User: How does this 63-residue minibinder sit on its target, the RNA 2',3'-cyclic phosphodiesterase from Hydrogenothermaceae?

Starting design: MSKDELWALADQYMFAIALAKSDELLDALREEFAEKLRNLDSDFTEEEAEAIFDELVKIYRKR

Target: MEKRVFVGSFVDWKKLKKSYTDIKKDLSGVVSGSWVKPENFHITYKFLGNTKVEKINDILHILNKDFNKELEVNITLKGLGVFPNLDDPKVLFFKVLENEILKEIFLNLEEKLYSIGYKKEIKPFIPHITILRIKEVKQAQFVEKLKKYEEKLFLKQETITVNLIESILNPTGAVYKKLN

Structure prediction before any mutation:
């Protein structure tokens, strides 16, 4: 038996719900695509994919031993980012301000997962929280609407947990379930 | 494989693809992406998975 999993941290989506609603309203008619449900807002540390139950148990042992509590990190979500660029926007996300404690959590997690057979990521750790995967856009109007969010403070969150998260595909979208 | 699952994987690579400073790094990312994609859906051949990565490079590294 396998489960589709990643390691990540949820954010306090209830404090983001009003901002999410405001952003959707402001972008109404200028963008279409797949909006992420606020309860699914998260930072991803490592995508693991289809993972056998025996390996899941190994991962849970690590998380329960070294990460099974609220960690004081003081993350800040400030500004909206667009990827790859404003000329051809594909992804809209909350920017996560640089945070050394968050980076250390990522590096420690990498070492622990390496000890049970996971290769270390060759890509840099650049935390972000995806809001919308863009399908169609009226580019000039989209860029104009984004200006008021450029320096907006969305969230300060003192603590996070590090979770093994199962991704369950439903007809209405992904459902994320904490396994620890 | 659903489109949501593909986009979730692609999200993990978008910054790395955009910021890669060398062809050697892009080749390594290509191999890593293909390995992860085929883990999600083993019906993809290595060549098909690498072609998907190449399309992401076109999207994320516009000239």
């Amino acid at each position: 038996m396998e489960k589709r999993v990643f390691v990540g941290s949820f954010v306090d989506w209830k404090k983001l719900k009003k901002s999410y609603t405001d952003i959707k309203k402001d972008l109404s008619g200028v963008v279409s695509g797949s909006w992420v449900k606020p309860e699914n807002f998260h930072i991803t540390y490592k995508f693991l994919g289809n993972t056998k139950v025996e390996k899941i148990n190994d991962i849970l042992h690590i998380l329960n031993k070294d990460f099974n509590k609220e960690l004081e990190v003081n993350i800040t979500l400030k500004g909206l980012g667009v990827f790859p660029n404003l000329d051809d926007p594909k992804v809209l996300f909350f920017k996560v301000l640089e945070n050394e404690i968050l980076k250390e959590i990522f590096l420690n997690l990498e070492e622990k997962l390496y000890s049970i057979g996971y290769k270390k990521e060759i890509k840099p750790f650049i935390p972000h929280i995806t809001i919308l995967r863009i399908k169609e856009v009226k580019q000039a109007q989209f860029v104009e609407k984004l200006k008021k969010y450029e320096e907006k403070l969305f969230l300060k969150q003192e603590t996070i947990t590090v979770n093994l998260i199962e991704s369950i595909l439903n007809p209405t979208g992904a459902v994320y379930k904490k396994l620890n | 494989m659903s489109k949501d699952e593909l986009w979730a994987l692609a999200d993990q690579y978008m910054f790395a693809i955009a910021l890669a400073k060398s062809d050697e790094l892009l080749d390594a990312l290509r191999e890593e992406f293909a390995e992860k994609l085929r883990n999600l859906d083993s019906d993809f051949t290595e060549e098909e998975a690498e072609a998907i990565f190449d399309e992401l490079v076109k999207i994320y590294r516009k000239r």

Reply: The structures and outcomes here all come from computation, and none reflects a measured affinity. On the binder's first helix, M14 and F15 rest against a largely hydrophobic patch around target F83 and H128, while binder E5 and D11 pair with target R4 and R133. The second helix runs from target I122 and K123 to F47 and N50. The third lays Y60 against target F83. This design is our initial parent sequence.

User: In the first trial, does D11→N + L29→A weaken binding?

Reply: Yes, predicted binding falls sharply. Binder D11 has a salt bridge to target R133 and a hydrogen bond to T130, while binder L29 leans on target I122 and K123. Asparagine removes the charge and alanine most of the bulk. Either could matter, but the variant cannot be placed reliably on the target. The parent sequence stays.

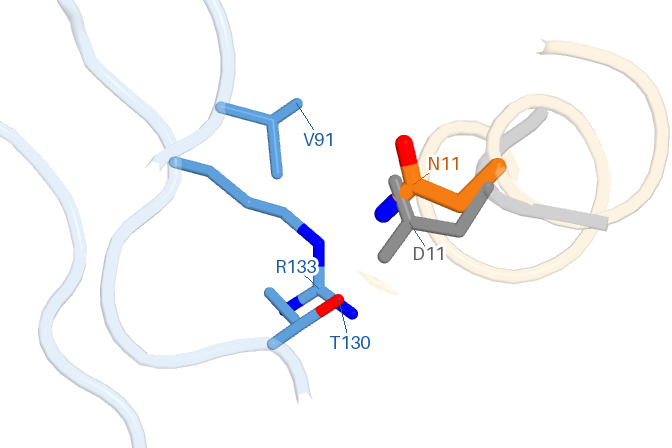
D11→N overlaid on the parent's pose near target V91, T130 and R133, with the old side chain gray, the new one orange and target residues blue. The close-ups each come from a single predicted structure, whose polar contacts are dashed; the text goes by what most predictions agree on, which may be fewer bonds.

User: Does the A28→G + Y60→G variant bind less well than the parent sequence?

Reply: No, it is predicted to bind about as well. Binder position 28 only grazes target I122 either way. G60 gives up the ring's contact with target F83, but contacts along the first helix shift, with binder W7 reaching target K90, which may compensate. Neither edit is kept.

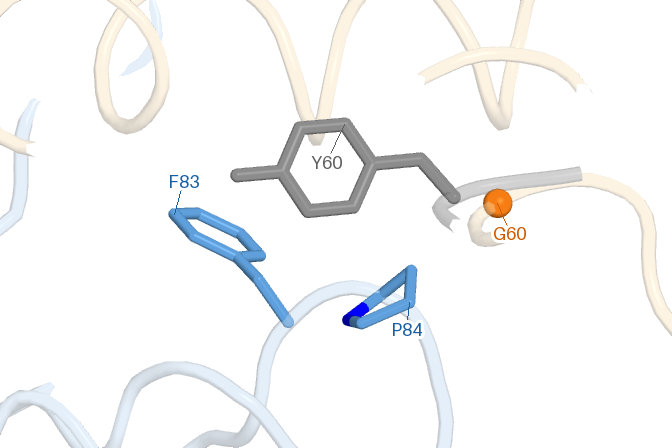
Y60→G beside target F83 and P84.

User: With F15→G + L29→F, would the binder hold on more firmly?

Reply: No, about as firmly as before in the model. Binder F15 nestles among target F83, F93, I126 and H128, contacts that glycine mostly forfeits. Binder F29 keeps target I122 and K123 and adds P124, and binder D11 gains a hydrogen bond to target H128. Gains may offset losses, and the parent sequence stands.

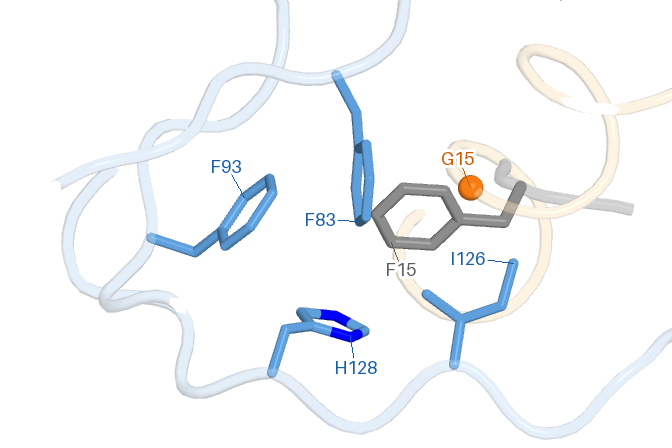
F15→G among target F83, F93, I126 and H128.

User: A colleague thinks L29→D + E35→Q binds more poorly. Is that true?

Reply: Yes, far more poorly by prediction, with no dependable pose, so it is dropped. Aspartate puts a charge where binder L29 covers target I122 and K123, and glutamine neutralizes binder E35, the partner of target K119. Both could loosen the second helix's hold.

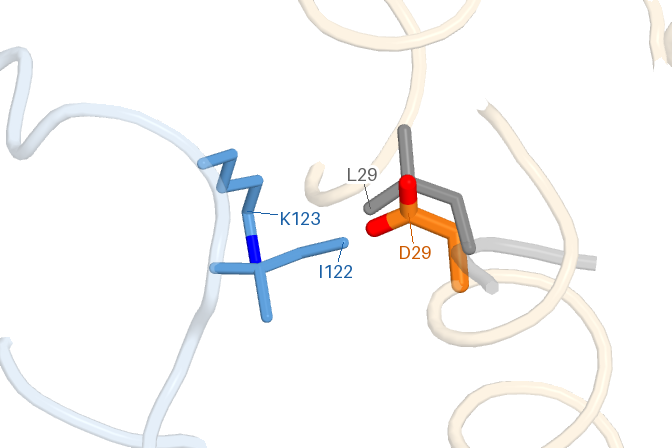
L29→D beside target I122 and K123.

User: Does E5→L + K36→F weaken binding?

Reply: Yes, the predicted loss is large. Binder E5 forms a salt bridge with target R4, and binder K36 with target E121. Hydrophobic replacements can form neither, a plausible cause, though the variant's placement is too uncertain to show it. The parent sequence remains.

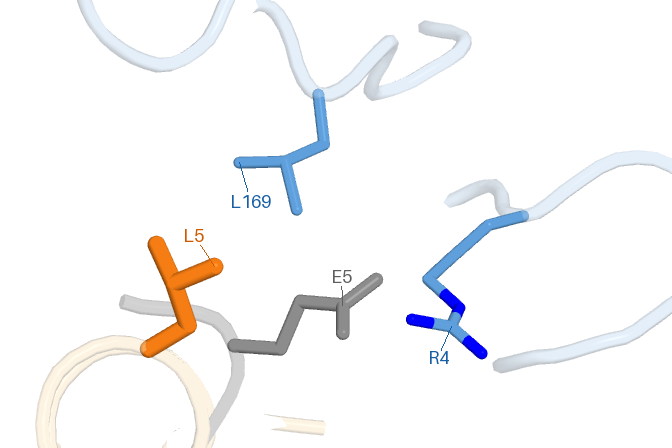
E5→L overlaid on the parent's pose, with target R4 and L169.

User: Does A8→G + L9→T + K62→W bind less well than the parent sequence?

Reply: Yes, much less well in the prediction, and it is set aside without a clear pose. In the parent, binder A8 brushes target R133, binder L9 rests on target F47, and binder K62 pairs with target D88. Besides disturbing those contacts, the edits may destabilize the first helix, since glycine and threonine are poorer helix formers.

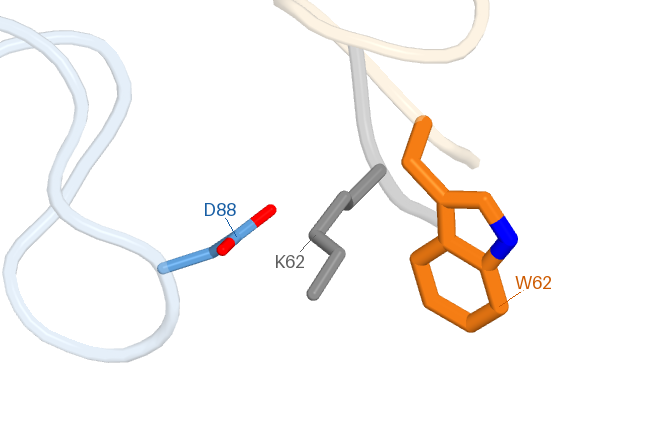
K62→W beside target D88.

User: Would A8→W + D11→N give a firmer hold?

Reply: No, the hold is expected to be weaker, so the parent sequence stays. Tryptophan adds considerable bulk where binder A8 scarcely meets the target, and N11 lacks the charge that pairs with target R133. Crowding or the lost charge could be responsible, but no trustworthy pose emerges to distinguish them.

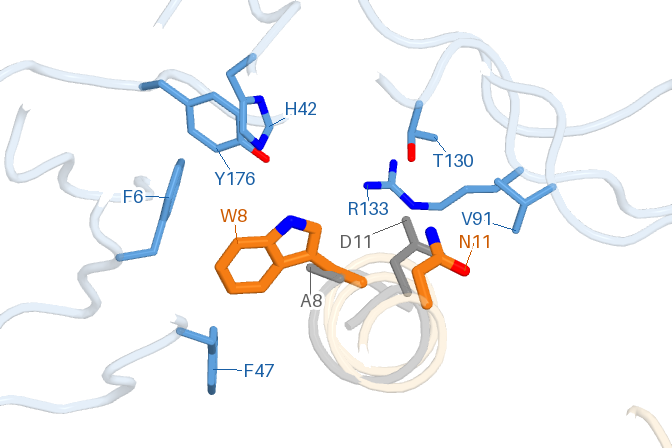
A8→W + D11→N near target F6, F47, T130 and R133.

User: Is my colleague right that Y13→D + M14→D binds more poorly?

Reply: Yes, computed binding is far poorer, and the edits are discarded. Binder Y13 lies against target K123, and binder M14 against target F83, V91 and H128. The new arrangement is unresolved, but short, charged aspartates probably cover these surfaces badly and are costly to bury.

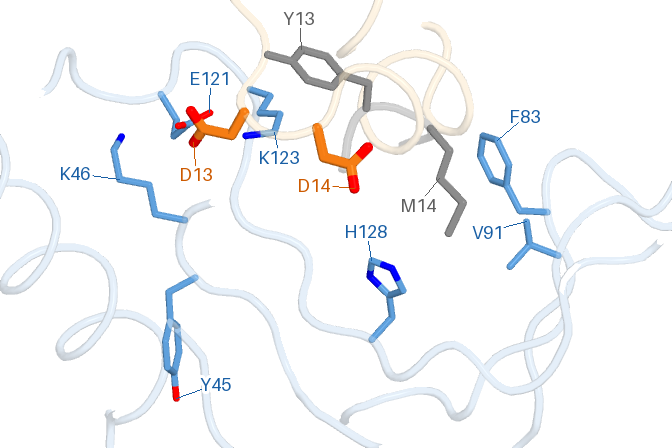
Y13→D + M14→D overlaid on the parent's pose, near target F83, V91, K123 and H128.

User: Does F15→Y + Y60→L weaken binding?

Reply: Yes, it does in the model, and neither edit is kept. Tyrosine adds a hydroxyl where binder F15 meets target F83, F93, I126 and H128, while L60 replaces a ring lying on target F83. Glycine is tolerated at each position in other trials, so poor fit seems likelier than lost contact alone, though there is no reliable pose to check.

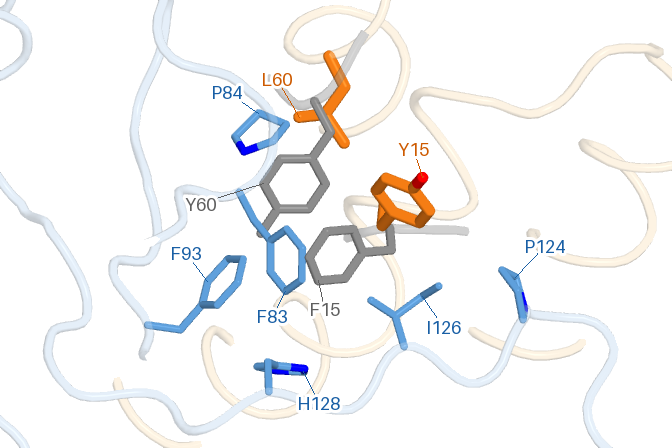
F15→Y + Y60→L near target F83, F93, I126 and H128.

User: Does the D11→E + L29→Y variant bind less well than the parent sequence?

Reply: No, it is predicted to bind better. Binder E11 keeps the hydrogen bond to target T130 and the salt bridge to R133, and its longer chain now lies against both. Binder Y29 covers target I122 and K123 as leucine does, while binder W7 loses its contact with target R133. Extra reach with the same charge may help, but neither edit is isolated. Both enter the parent sequence.

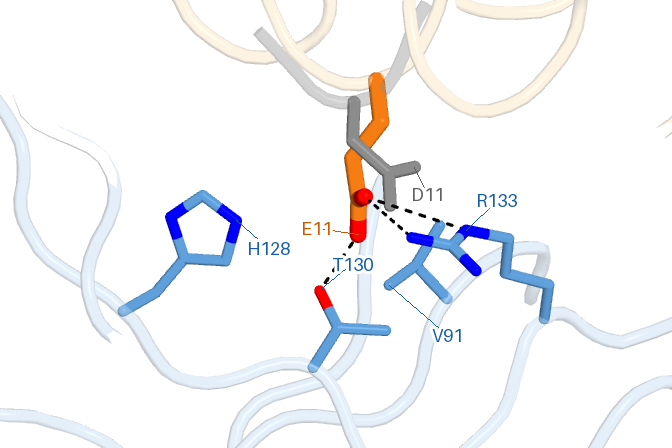
D11→E among target V91, H128, T130 and R133.

User: With S2→W + A28→S, would the binder hold on more firmly?

Reply: No, less firmly by prediction, so the edits are left out. Binder S2 grazes target L169, whereas W2 finds no lasting partner, and binder position 28 still only skims target I122. Farther away, binder N39 loses its snug fit against target N50, and binder L40 its backbone hydrogen bond to target R4. The local contacts do not explain why.

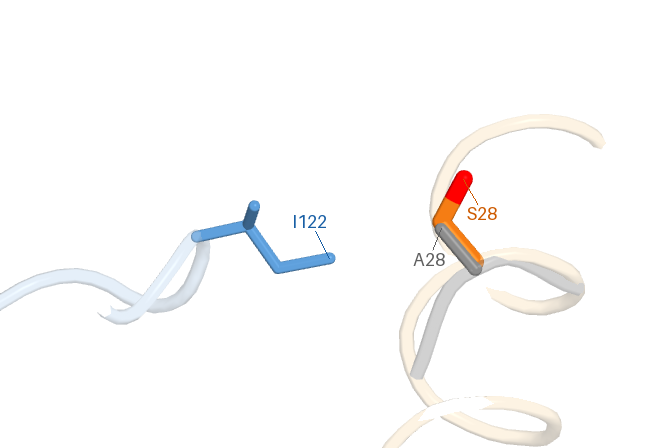
A28→S beside target I122.

User: My colleague expects poorer binding from E11→L + E32→D. Do you agree?

Reply: Yes, modelled binding is far poorer, with no settled pose. Leucine cannot reproduce binder E11's polar bonds to target T130 and R133, which is the likelier cause. The other edit shortens binder E32 while keeping its charge, which in the parent lies near the similarly charged target E121. The parent sequence is unchanged.

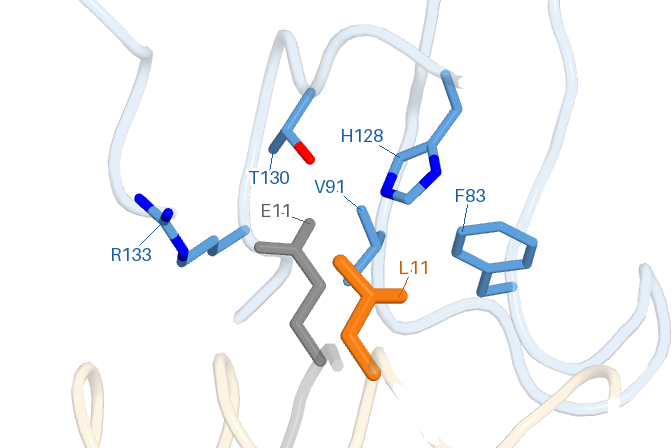
E11→L near target V91, H128, T130 and R133.

User: Does Y29→L + N39→Q weaken binding?

Reply: Yes, predicted binding weakens, and the pair is not adopted. Binder L29 still covers target I122 and K123. However, binder N39 makes hydrogen bonds with target N50, while Q39 only brushes target L48 and N50. Asparagine's shorter reach may suit this spot, although losing the tyrosine could also contribute.

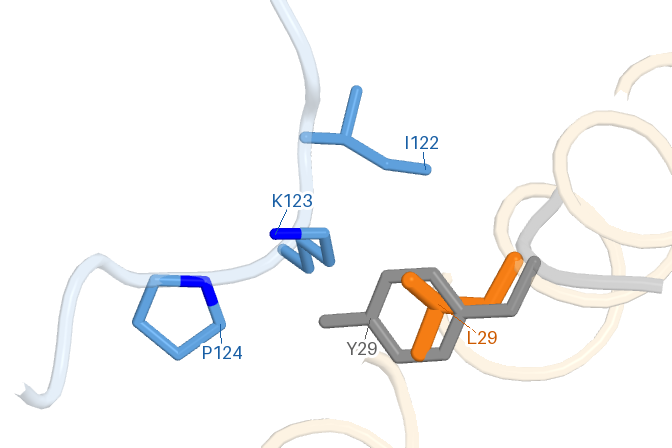
Y29→L beside target I122, K123 and P124.

User: Does Y13→N + L40→N bind less well than the parent sequence?

Reply: Yes, far less well in the computation, and it is dropped. Binder Y13 rests on target K123. Binder L40 fits against target R4, F47 and G49, with backbone hydrogen bonds to R4 and N50. Polar asparagines probably replace that packing poorly, though the variant's own contacts cannot be read with confidence.

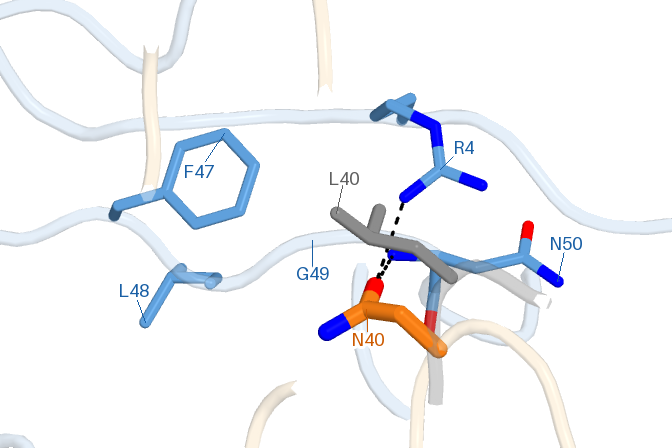
L40→N near target R4, F47, G49 and N50.

User: Would Y13→D + M14→F + F15→W give a firmer hold?

Reply: No, a much weaker one is predicted, without a credible pose. Binder position 13 loses the ring that meets target K123, while positions 14 and 15 grow bulkier where they face target F83 and H128. The patch may be overfilled, but each trial replacing Y13 fares badly, so that edit could also be responsible. The parent sequence stays.

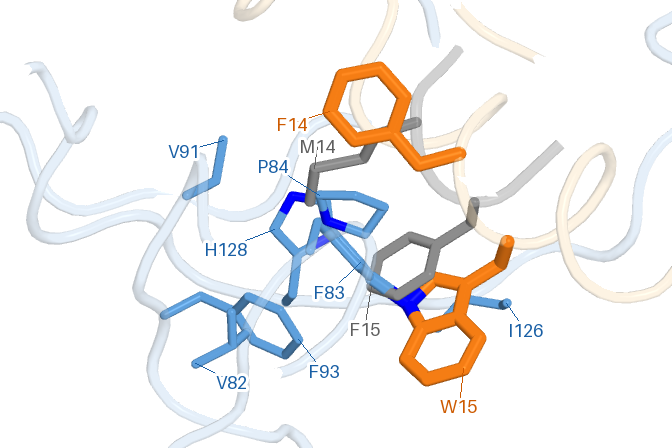
M14→F + F15→W near target F83, V91, F93 and H128.

User: Is it true, as my colleague thinks, that K36→Y + N39→E binds more poorly?

Reply: Yes, that is the prediction, and neither edit is kept. Binder Y36 trades the salt bridge with target E121 for packing and hydrogen bonds involving E121 and F47. Binder E39 abandons target N50 and only grazes K119. As with N39→Q, losing the bonds to N50 may outweigh the new contacts.

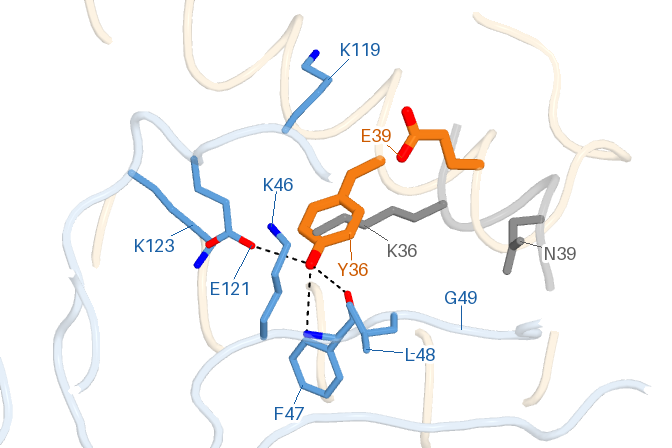
K36→Y + N39→E near target F47, K119 and E121.

User: Does A8→H + Y60→F weaken binding?

Reply: No, it strengthens predicted binding. Binder A8 has no consistent contact in this parent, whereas H8 reaches target F6 and F47 and forms a hydrogen bond with T44. Binder F60 retains the contact with target F83. Binder D4 also gains a salt bridge to target R133, and binder W7 settles against target V91 and R133. Histidine plausibly fills unused space with a ring capable of polar bonding, although the trial does not separate the edits. Both join the parent sequence.

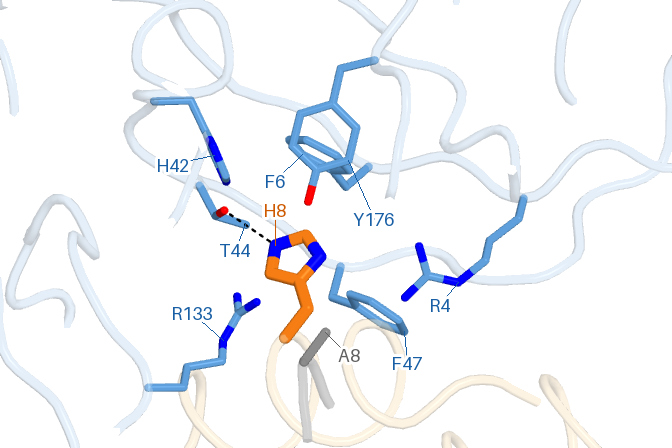
A8→H among target F6, H42, T44 and F47.

User: Does the F44→L + E46→Q + K62→P variant bind less well than the parent sequence?

Reply: No, it is computed to bind better. Binder positions 44 and 46 make no stable target contact before or after. Neither does binder K62 in this parent, but P62 rests on target P84. Binder Q12 gains a backbone hydrogen bond with target K123, while binder L40 loses one with target N50. Proline's contact may help, but indirect effects of the other edits are possible. All three carry forward.

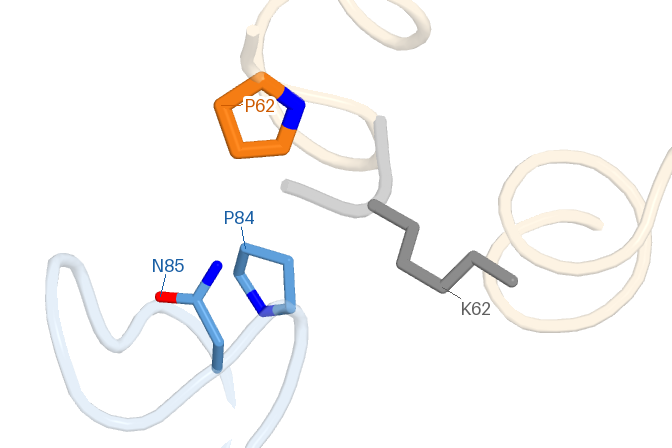
K62→P near target P84 and N85, with the old binder overlaid on the new pose.

User: Which design comes out best overall?

Reply: That latest variant, which is predicted to bind far better than the start. It carries A8→H + D11→E + L29→Y + F44→L + E46→Q + Y60→F + K62→P.

Final design: MSKDELWHLAEQYMFAIALAKSDELLDAYREEFAEKLRNLDSDLTQEEAEAIFDELVKIFRPR

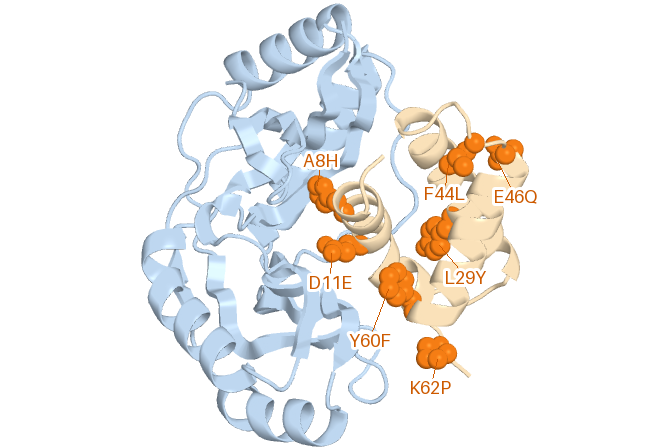
The whole final complex, with the target pale blue, the binder pale orange and side chains that differ from the start as orange spheres.

User: What does this target want from a binder?

Reply: The edits come in groups, so individual preferences are inferences. On the binder's first helix, the predictions favor an acid at 11, glutamate in the best design, for target T130 and R133, and another at 5 for target R4. They favor histidine at 8 and leucine at 9 near target F47, tyrosine at 13 against target K123, and methionine and phenylalanine at 14 and 15 on the target's F83 patch.

On the second helix, they favor a sizeable hydrophobic or aromatic residue at 29 over target I122 and K123, an acid at 35 and lysine at 36 for target K119 and E121, asparagine at 39 for target N50, and leucine at 40 against target F47. Proline suits binder position 62, while the rings at 15 and 60 appear dispensable in some combinations.

The predictions argue against neutralizing the salt bridges of these helices, lengthening residue 39, enlarging 14 and 15 together, or putting small or strongly polar side chains at binder positions 13, 14, 29 and 40.